# Changing a minibinder for the ribonuclease P protein, step by step

The target was the ribonuclease P protein component from Eubacteriales.

Target sequence: MNKAYRLRKNREFQYVYRRGKSSATAHMVLIVAKRRDKGIKIGFSISKKIGCAVVRNRIKRQMREAVRVEIPRIKPGHTLIFVARAPITKMNFGGLQKDMVYLMKRTKVWMEEP

Starting minibinder: SLEDEGENAVRVTEIMLEDGEHEPDNDDDDGMSSYELLVNVHTDLIKRLKEKLKTASGKEKERIIRIIAKLEVLLKILQEKVANQ

This is the structural model for those sequences.
């Protein structure tokens, strides 16, 4: 995932947690907040119950790759936080992508056409 | 609405507390854990909801009171988690 899309600051996470709307599956939570500009920012928060640092870093990499291919379909002017829940370790890559798309549709930030 | 924001924060916090501590994946290492981020979120929402409560009536007032109660319970739990880090 391009670093320009990365949500980087704790203040930005707090803003989304405070102002955002959320939807969840058993495997993850998506929280979405509107931005003042037309940009897209994507952040991740990883449960420590997922495993050790090696396992958590692998899950982060998979989530970044899964969302990267969907970025063209994300409605501009939104910040997204994906919160990984412990059961996510049981998903394959395709299932992870399907959950992300499902949650983006439920929070109304999915575009059928880029 | 501020009420919707409060209810969303409650839902996110309950999930994150159930799943254990979460670490934000950021490049900003200022030492804040996910619990500390949520303490700040709950504190801000409680303050803003209490201010709105001063002019609320009827069902709106009842809803705000319930949300504040939930946020305050979760805030105490979050503060205990931060203290035990």
């Amino acid at each position: 995932m391009n670093k320009a899309y990365r949500l980087r600051k704790n203040r930005e996470f707090q803003y989304v947690y405070r102002r955002g709307k959320s939807s969840a599956t058993a495997h993850m939570v998506l929280i979405v907040a509107k931005r003042r500009d037309k940009g897209i920012k994507i952040g991740f928060s990883i449960s420590k119950k997922i495993g050790c640092a090696v396992v958590r870093n692998r899950i982060k990499r998979q989530m970044r790759e899964a969302v990267r291919v969907e970025i063209p379909r994300i409605k501009p002017g939104h910040t997204l936080i994906f919160v990984a829940r412990a059961p996510i370790t049981k998903m394959n890559f395709g299932g992870l992508q399907k959950d992300m798309v499902y949650l983006m549709k439920r929070t109304k930030v999915w575009m059928e056409e880029p | 609405s501020l009420e919707d924001e409060g209810e969303n924060a409650v839902r996110v916090t309950e999930i994150m507390l159930e799943d254990g501590e979460h670490e934000p994946d950021n490049d900003d290492d200022d030492g804040m854990s996910s619990y500390e981020l949520l303490v700040n979120v709950h504190t801000d929402l409680i303050k803003r909801l209490k201010e709105k409560l001063k002019t609320a009536s009827g069902k709106e007032k009842e809803r705000i009171i319930r949300i504040i109660a939930k946020l305050e319970v979760l805030l105490k739990i979050l503060q205990e988690k931060v203290a035990n880090q």

All structures and binding effects described here were predicted by computation, and none was measured.

## Step 1: N26D

Computed against the starting design, N26D was negative for binding. The binder's N26 sat in a loop, where it lay against the target's R8 and F13 and hydrogen bonded to N10. Aspartate kept only the contact with R8. An acid might seem a natural neighbor for arginine, but it lacks asparagine's ability to donate a hydrogen bond and is harder to strip of water beside an aromatic ring, which may explain the loss. The starting design remained the incumbent, the best design so far.

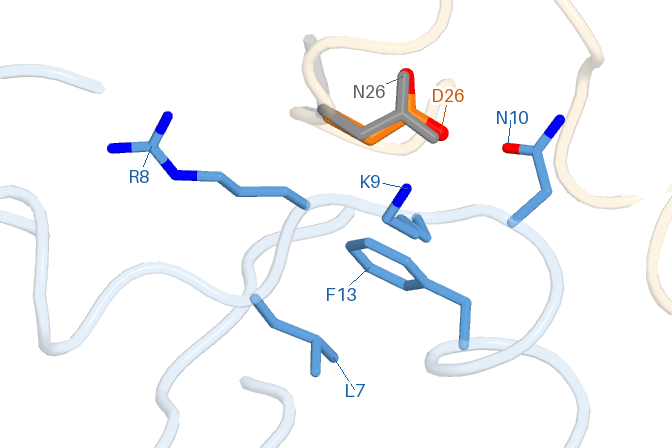
The binder's N26D, with the old side chain in gray, the new one in orange and target residues R8, N10 and F13 in blue. Each close-up shows one of several predicted models, with close polar atoms joined by dashes; the description keeps to bonds found in a majority of the models.

## Step 2: N26F+L38G

The N26F+L38G mutant was expected to bind less avidly than the incumbent and was set aside. Phenylalanine spread across the target's R8, K9, N10 and F13 but could not hydrogen bond to N10. In the binder's second helix, glycine removed the leucine that had leaned on the target's Y17. The binder's E23 also lost its salt bridge to the target's K48. Either change could have been responsible.

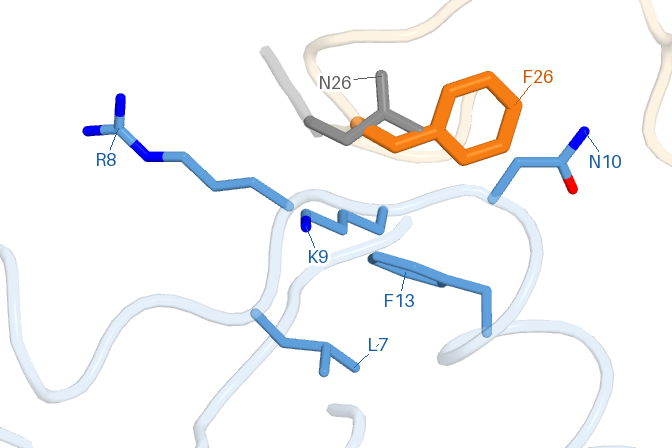
N26F beside the target's R8, K9, N10 and F13.

## Step 3: R11S+M32L

When R11S+M32L was modeled, the stability of the complex was essentially unaffected. In the binder's first helix, serine gave up arginine's hydrogen bond to the target's S22. At loop position 32, leucine only grazed the target's N10, where methionine had rested. The binder's E23 again lost its salt bridge to the target's K48. None of these contacts seemed essential, and the incumbent stayed.

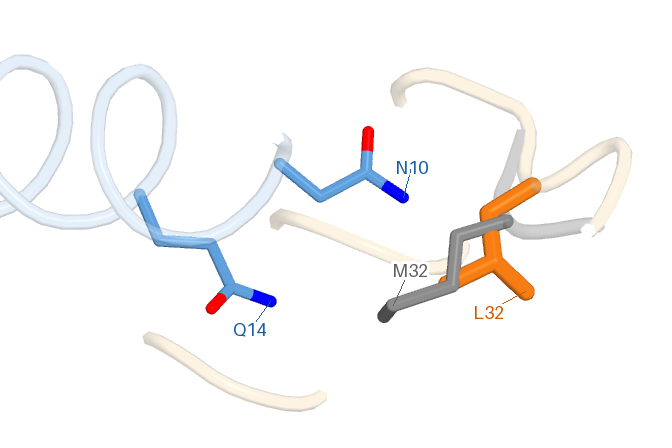
M32L near the target's N10 and Q14.

## Step 4: E36Q

In the predictions, E36Q behaved as a binder equivalent to the incumbent, and it was not kept. Neither glutamate nor glutamine made lasting contact with the target from this spot in the second helix, which probably explains why removing the charge mattered so little.

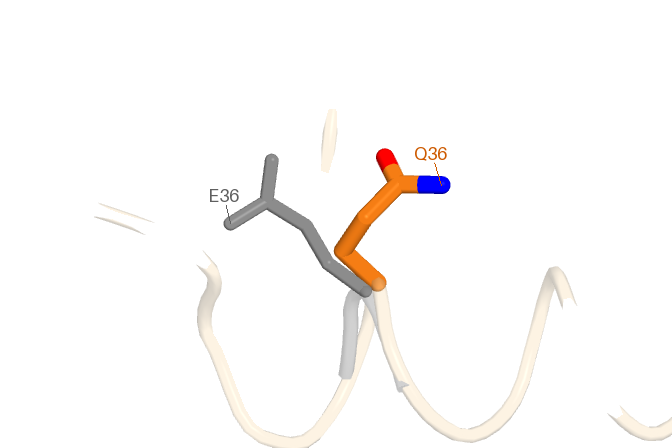
E36Q, with no target residue close enough to be drawn.

## Step 5: G20N+P24K

G20N+P24K left the design a weaker predicted binder, and both changes were dropped. At loop position 20, asparagine merely brushed the target's K49, as glycine had. In the binder's strand, lysine preserved proline's contact with the target's F13 and added a hydrogen bond to N10. Between the two sites, the binder's H22 lost the target's V83 and traded its hydrogen bond to the A84 backbone for bonds to S45 and S47. Glycine and proline both have unusual backbone preferences, so replacing either may have unsettled this segment.

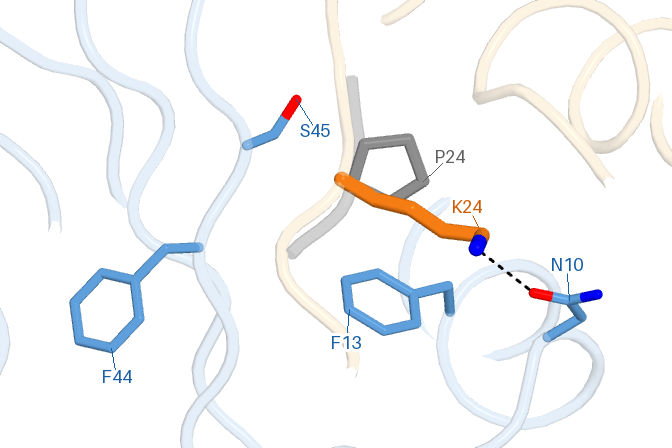
P24K among the target's N10, F13, F44 and S45.

## Step 6: G20W

Compared with the incumbent, the computed effect of G20W on binding was unfavorable. Where the loop glycine had hardly reached the target, tryptophan lay across its S47, K49, R85 and A86, while the binder's H22 lost its hydrogen bond to the target's A84 backbone. The added surface did not pay off, perhaps because this loop needs glycine's flexibility, as the previous step also suggested. Glycine stayed.

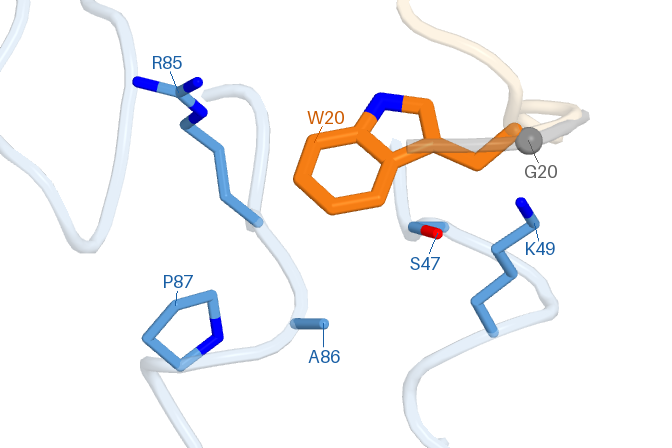
G20W beside the target's S47, K49, R85 and A86.

## Step 7: E5Q

The E5Q mutant was predicted to bind far more avidly than the incumbent and replaced it. In the first helix, glutamate had rested against the target's R19 and formed a salt bridge with it. Glutamine kept the contact without the charge pairing. One turn along, the binder's N8 gained hydrogen bonds to the backbone and side chain of the target's S22. Releasing the salt bridge may have let the helix settle better, although the contacts only partly explained so large a gain.

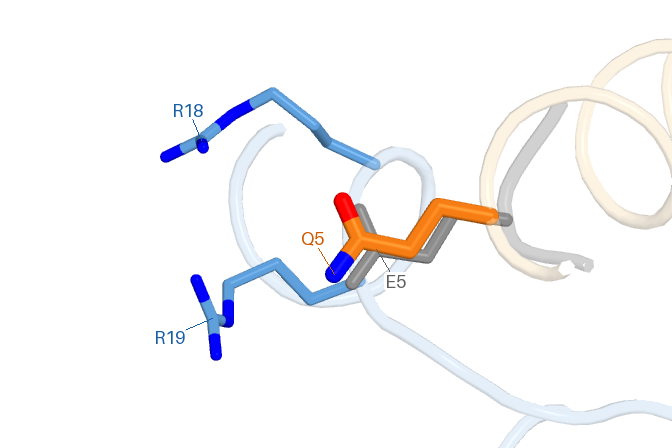
E5Q next to the target's R18 and R19.

## Step 8: H22Y+L37M

When H22Y+L37M was modeled, the complex was stabilized, and both changes joined E5Q in the incumbent. In the binder's strand, tyrosine kept histidine's contacts with the target's I46, S47 and V83 and extended to S45, giving up the hydrogen bond to the A84 backbone. In the second helix, methionine touched the target's N10 and Q14, just as leucine had. The larger ring plausibly suited its partly hydrophobic patch, but neither change was tested alone.

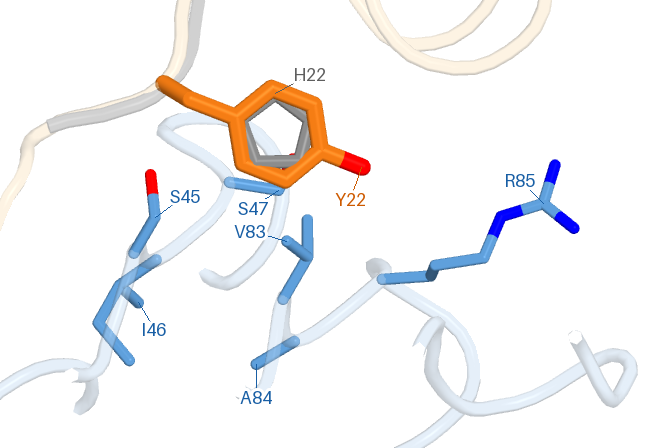
H22Y against the target's S45, I46, S47, V83 and A84.

## Step 9: R11K

Variant R11K behaved in the model much like the incumbent and was not carried forward. By now, this first-helix arginine only skimmed the target's S22. Lysine settled against that serine and hydrogen bonded to its backbone, to no evident benefit. Together with the earlier serine substitution, this suggested a tolerant position.

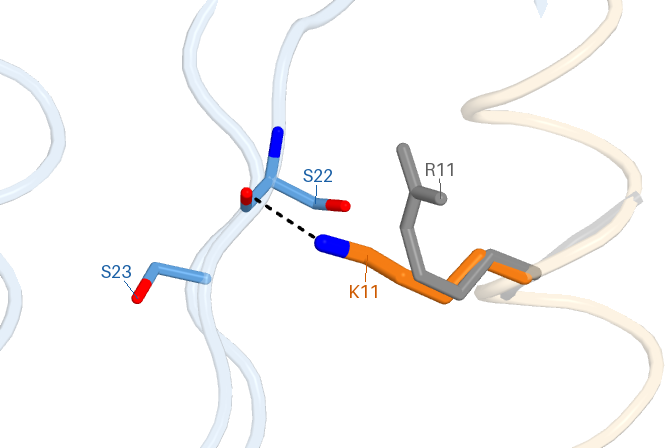
R11K near the target's S22 and S23.

## Step 10: D27L+M37R

D27L+M37R made the design a far weaker predicted binder and was rejected. The binder's loop residue D27 had held the target's R8 through both a salt bridge and a hydrogen bond between backbones. Leucine touched R8 and F13 but lost both polar links. In the second helix, arginine hydrogen bonded to the target's N10 and stayed against Q14. Removing an acid and adding a base probably suited this positively charged surface poorly, though the two effects could not be separated.

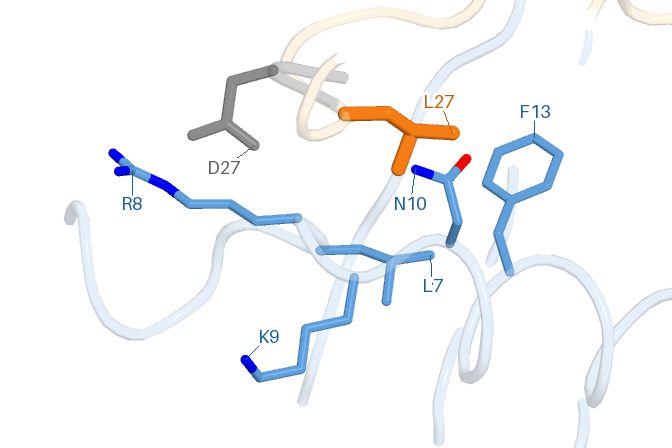
D27L beside the target's R8, K9, N10 and F13.

## Step 11: E21N+V41S

Computed against the incumbent, E21N+V41S was strongly negative for binding and was discarded. At loop position 21, asparagine retained the backbone hydrogen bond with the target's K48 but lost glutamate's salt bridge and close fit against that lysine. In the second helix, valine had nestled among the target's Q14, Y17 and R18. Serine still met the latter two and hydrogen bonded to the Q14 backbone, but offered less nonpolar surface. Either loss could have been costly.

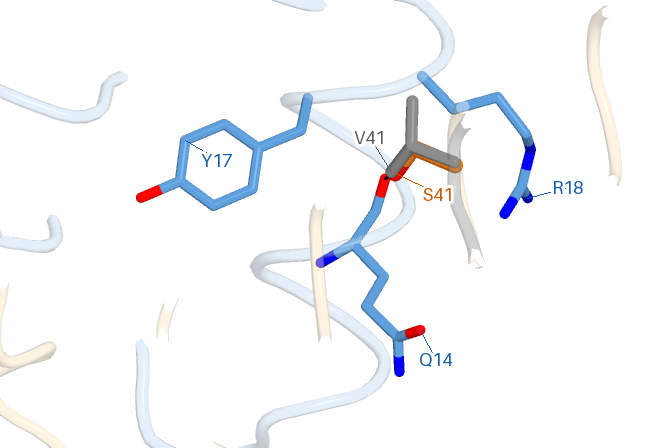
V41S facing the target's Q14, Y17 and R18.

## Step 12: E21R+V41F

The E21R+V41F mutant was expected to bind much less avidly, so the incumbent stood. Arginine kept the backbone bond and stayed against the target's K48, but replaced a salt bridge with neighboring positive charges. Phenylalanine reached only the target's R18, losing Q14 and Y17, as though too bulky for valine's place. The binder's Q5 and V12 also lost touch with the target's R19 and I31, respectively.

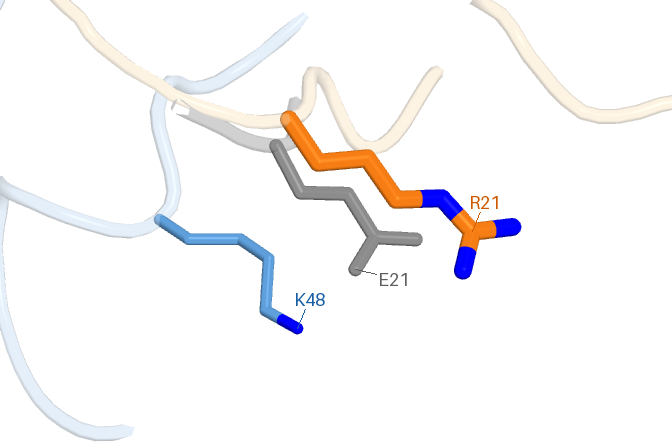
E21R next to the target's K48.

## Step 13: A9G

When A9G was modeled, the complex was greatly destabilized, and alanine was retained. This first-helix residue had made only glancing contact with the target's Y17, and glycine made none that lasted. The wider losses were more telling: along that helix, Q5, V12 and I15 came away from the target's R19, I31 and V29, respectively. Alanine favors helices while glycine loosens them, so A9 probably helped hold its neighbors in position.

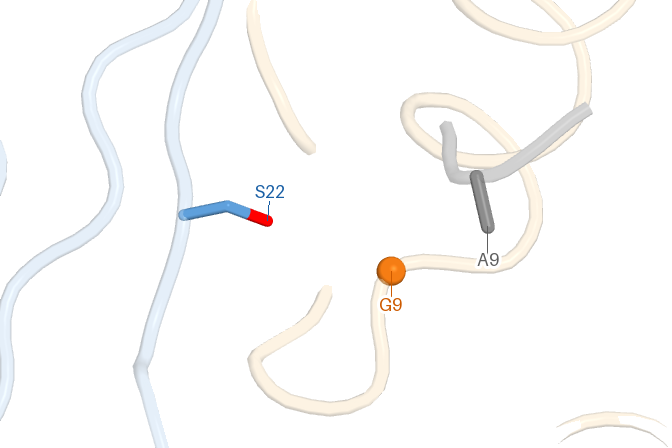
A9G near the target's S22, with the old binder laid onto the new pose.

## Step 14: V12L+N26G

Variant V12L+N26G behaved as a compromised binder in the predictions and was dropped. In the first helix, leucine kept valine's contact with the target's I31 and added Y17. In the loop, glycine lost the hydrogen bond to the target's N10 and only brushed L7 and R8. Every replacement of the binder's N26 had lost that bond and fared worse, which pointed to the asparagine without clearing V12L.

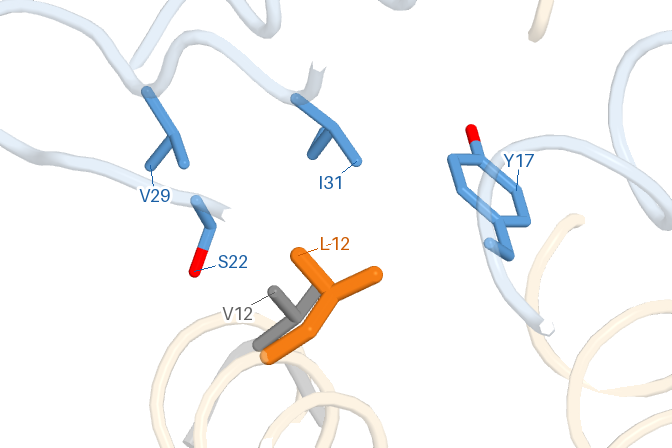
V12L among the target's Y17, S22, V29 and I31.

## Step 15: V10A+E18K

V10A+E18K left the design a stronger predicted binder, and both first-helix changes entered the incumbent. Position 10 had no persistent contact with the target before or after. The backbone of E18 had hydrogen bonded to the target's K49, which the new lysine scarcely reached. Meanwhile, the binder's V12 gained contact with the target's Y17. A small adjustment of the helix was possible, but the contacts did not clearly explain the gain or assign it to either change.

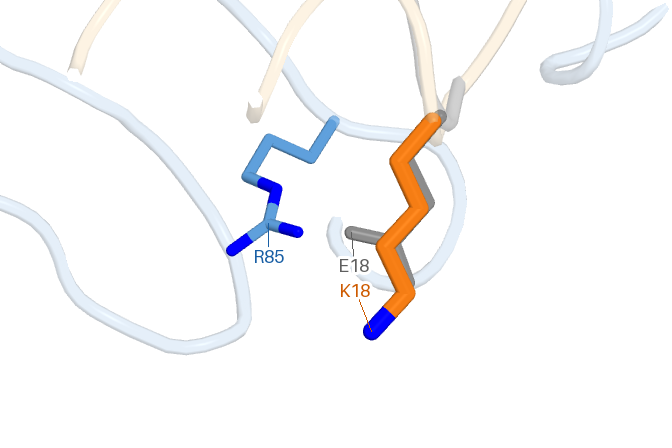
E18K near the target's R85.

## Step 16: D25G+D44E

The computed outcome of D25G+D44E was flat for binding, and the incumbent stayed. The binder's loop residue D25 had formed salt bridges with the target's R6, K60 and R64, lain against F44 and K60, and paired its backbone with that of F44. Glycine made only faint contact with the target's F13 and F44. In the second helix, glutamate stayed against the target's R18 but lost aspartate's salt bridge.

Elsewhere, the binder's M16 reached the target's V83, and the backbone of the binder's E23 bonded to the target's S45. These gains may have compensated, but the contacts did not readily explain how so much could be lost without a predicted penalty.

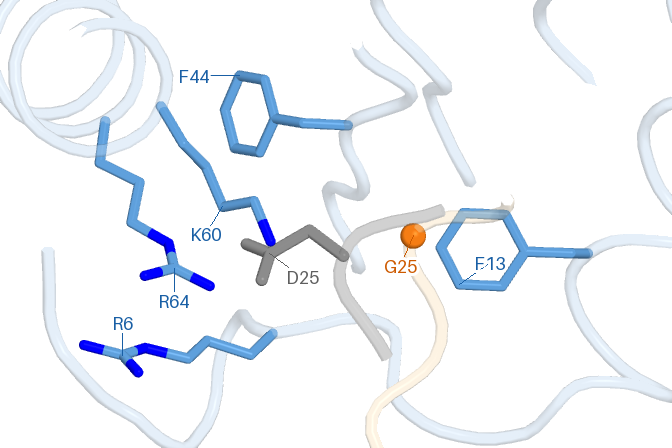
D25G among the target's R6, F13, F44, K60 and R64.

## Step 17: N8K+D25E

The N8K+D25E mutant was predicted to bind far less avidly than the incumbent and was set aside. In the first helix, N8 had hydrogen bonded to the backbone of the target's G20 and touched K21. Lysine shifted to the target's R19, bonding to its backbone but bringing like charges together. At position 25, the longer glutamate kept the backbone pairing with the target's F44 and the salt bridge to R64, but lost those to R6 and K60. Since the previous step had tolerated losing these bridges, they could not simply be blamed here.

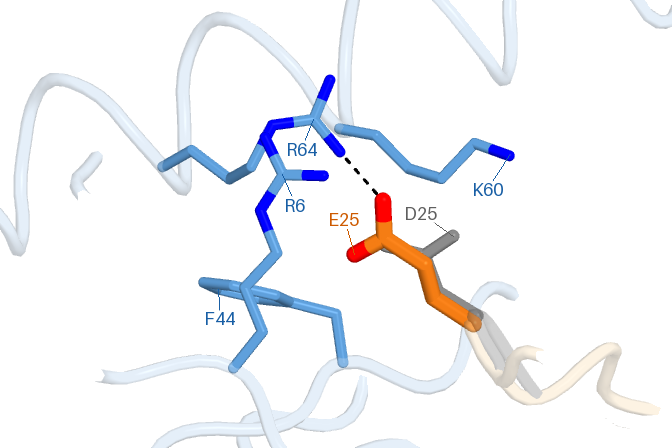
D25E beside the target's R6, F44, K60 and R64.

## Step 18: D25L

When D25L was modeled, the complex was destabilized, so aspartate stayed. Leucine preserved the backbone bond to the target's F44 and fitted against F44, I46 and K60, but could form no salt bridges. The binder's V12 also lost the target's Y17. One reading was that a greasy side chain crowded the target's positive charges without balancing them, whereas glycine had left them open to water.

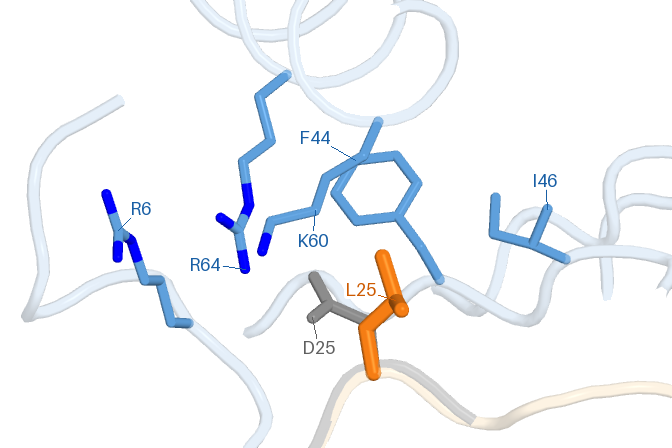
D25L among the target's R6, F44, I46, K60 and R64.

## Step 19: V41L

Variant V41L behaved as a severely compromised binder in the model and was not kept. Though only one carbon larger than valine, leucine lost the target's Q14 while retaining Y17 and R18. Nearby in the second helix, L38 came off the target's Y17, and the binder's N8 and D19 lost interactions farther away. Along with the serine and phenylalanine variants, this suggested a site closely matched to valine's compact, branched shape.

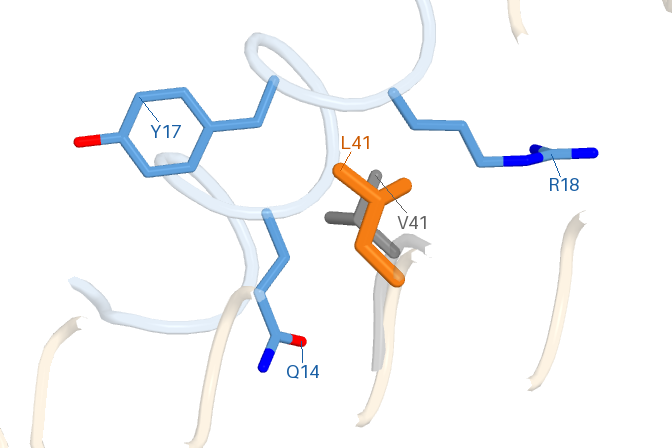
V41L facing the target's Q14, Y17 and R18.

## The final design: E5Q+V10A+E18K+H22Y+L37M

The best design was the incumbent established in step 15, which combined that step's changes with those from steps 7 and 8. It was predicted to bind far better than the starting design, and its interface was modeled with confidence.

Final sequence: SLEDQGENAARVTEIMLKDGEYEPDNDDDDGMSSYEMLVNVHTDLIKRLKEKLKTASGKEKERIIRIIAKLEVLLKILQEKVANQ

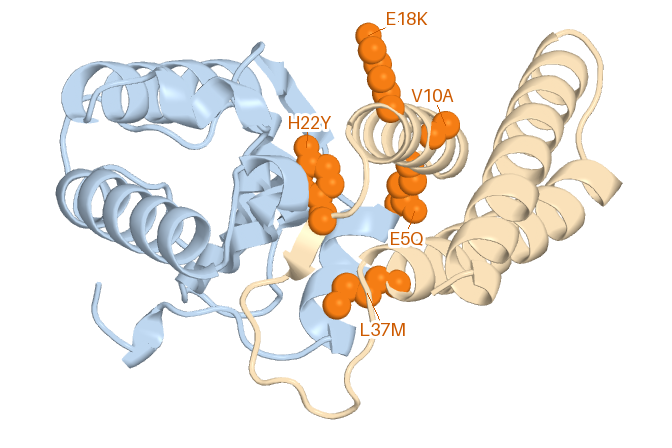
The whole final complex, with the target in pale blue, the binder in pale orange and the side chains that differ from the start as orange spheres.

## What this target wants from a binder

The predictions favored an extended, acidic binder segment running across a basic target surface. The binder's E21, E23, D25 and D27 paired their backbones with the target's K48, I46, F44 and R8, respectively, while their side chains met nearby lysines and arginines. Designs that replaced the acid at 21 or 27 fared far worse, though always with a second change. At 25, aspartate beat leucine, yet glycine was tolerated alongside D44E. Around these acids, the favored residues were glycine at 20, tyrosine at 22 against the target's I46 and V83, proline at 24 against F13, and asparagine at 26 bonding to N10.

On the binder's helices, the models favored close fit over size. The clearest case was valine at 41, seated among the target's Q14, Y17 and R18 and flanked by the binder's nonpolar M37, L38 and L45. The first helix did best with neutral amides at 5 and 8, alanine at 9, and hydrophobic side chains at 12 and 15 facing the target's I31 and V29. Alanine at 10 and lysine at 18 helped as a pair for unclear reasons, while positions 11 and 36 tolerated what was tried.

The predictions argued against glycine within these helices, against resizing V41, and against replacing G20 or N26 merely to cover more surface. Nor did they reward negative charge everywhere: at binder positions 5 and 26, a neutral amide was favored over the matching acid, even beside a target arginine.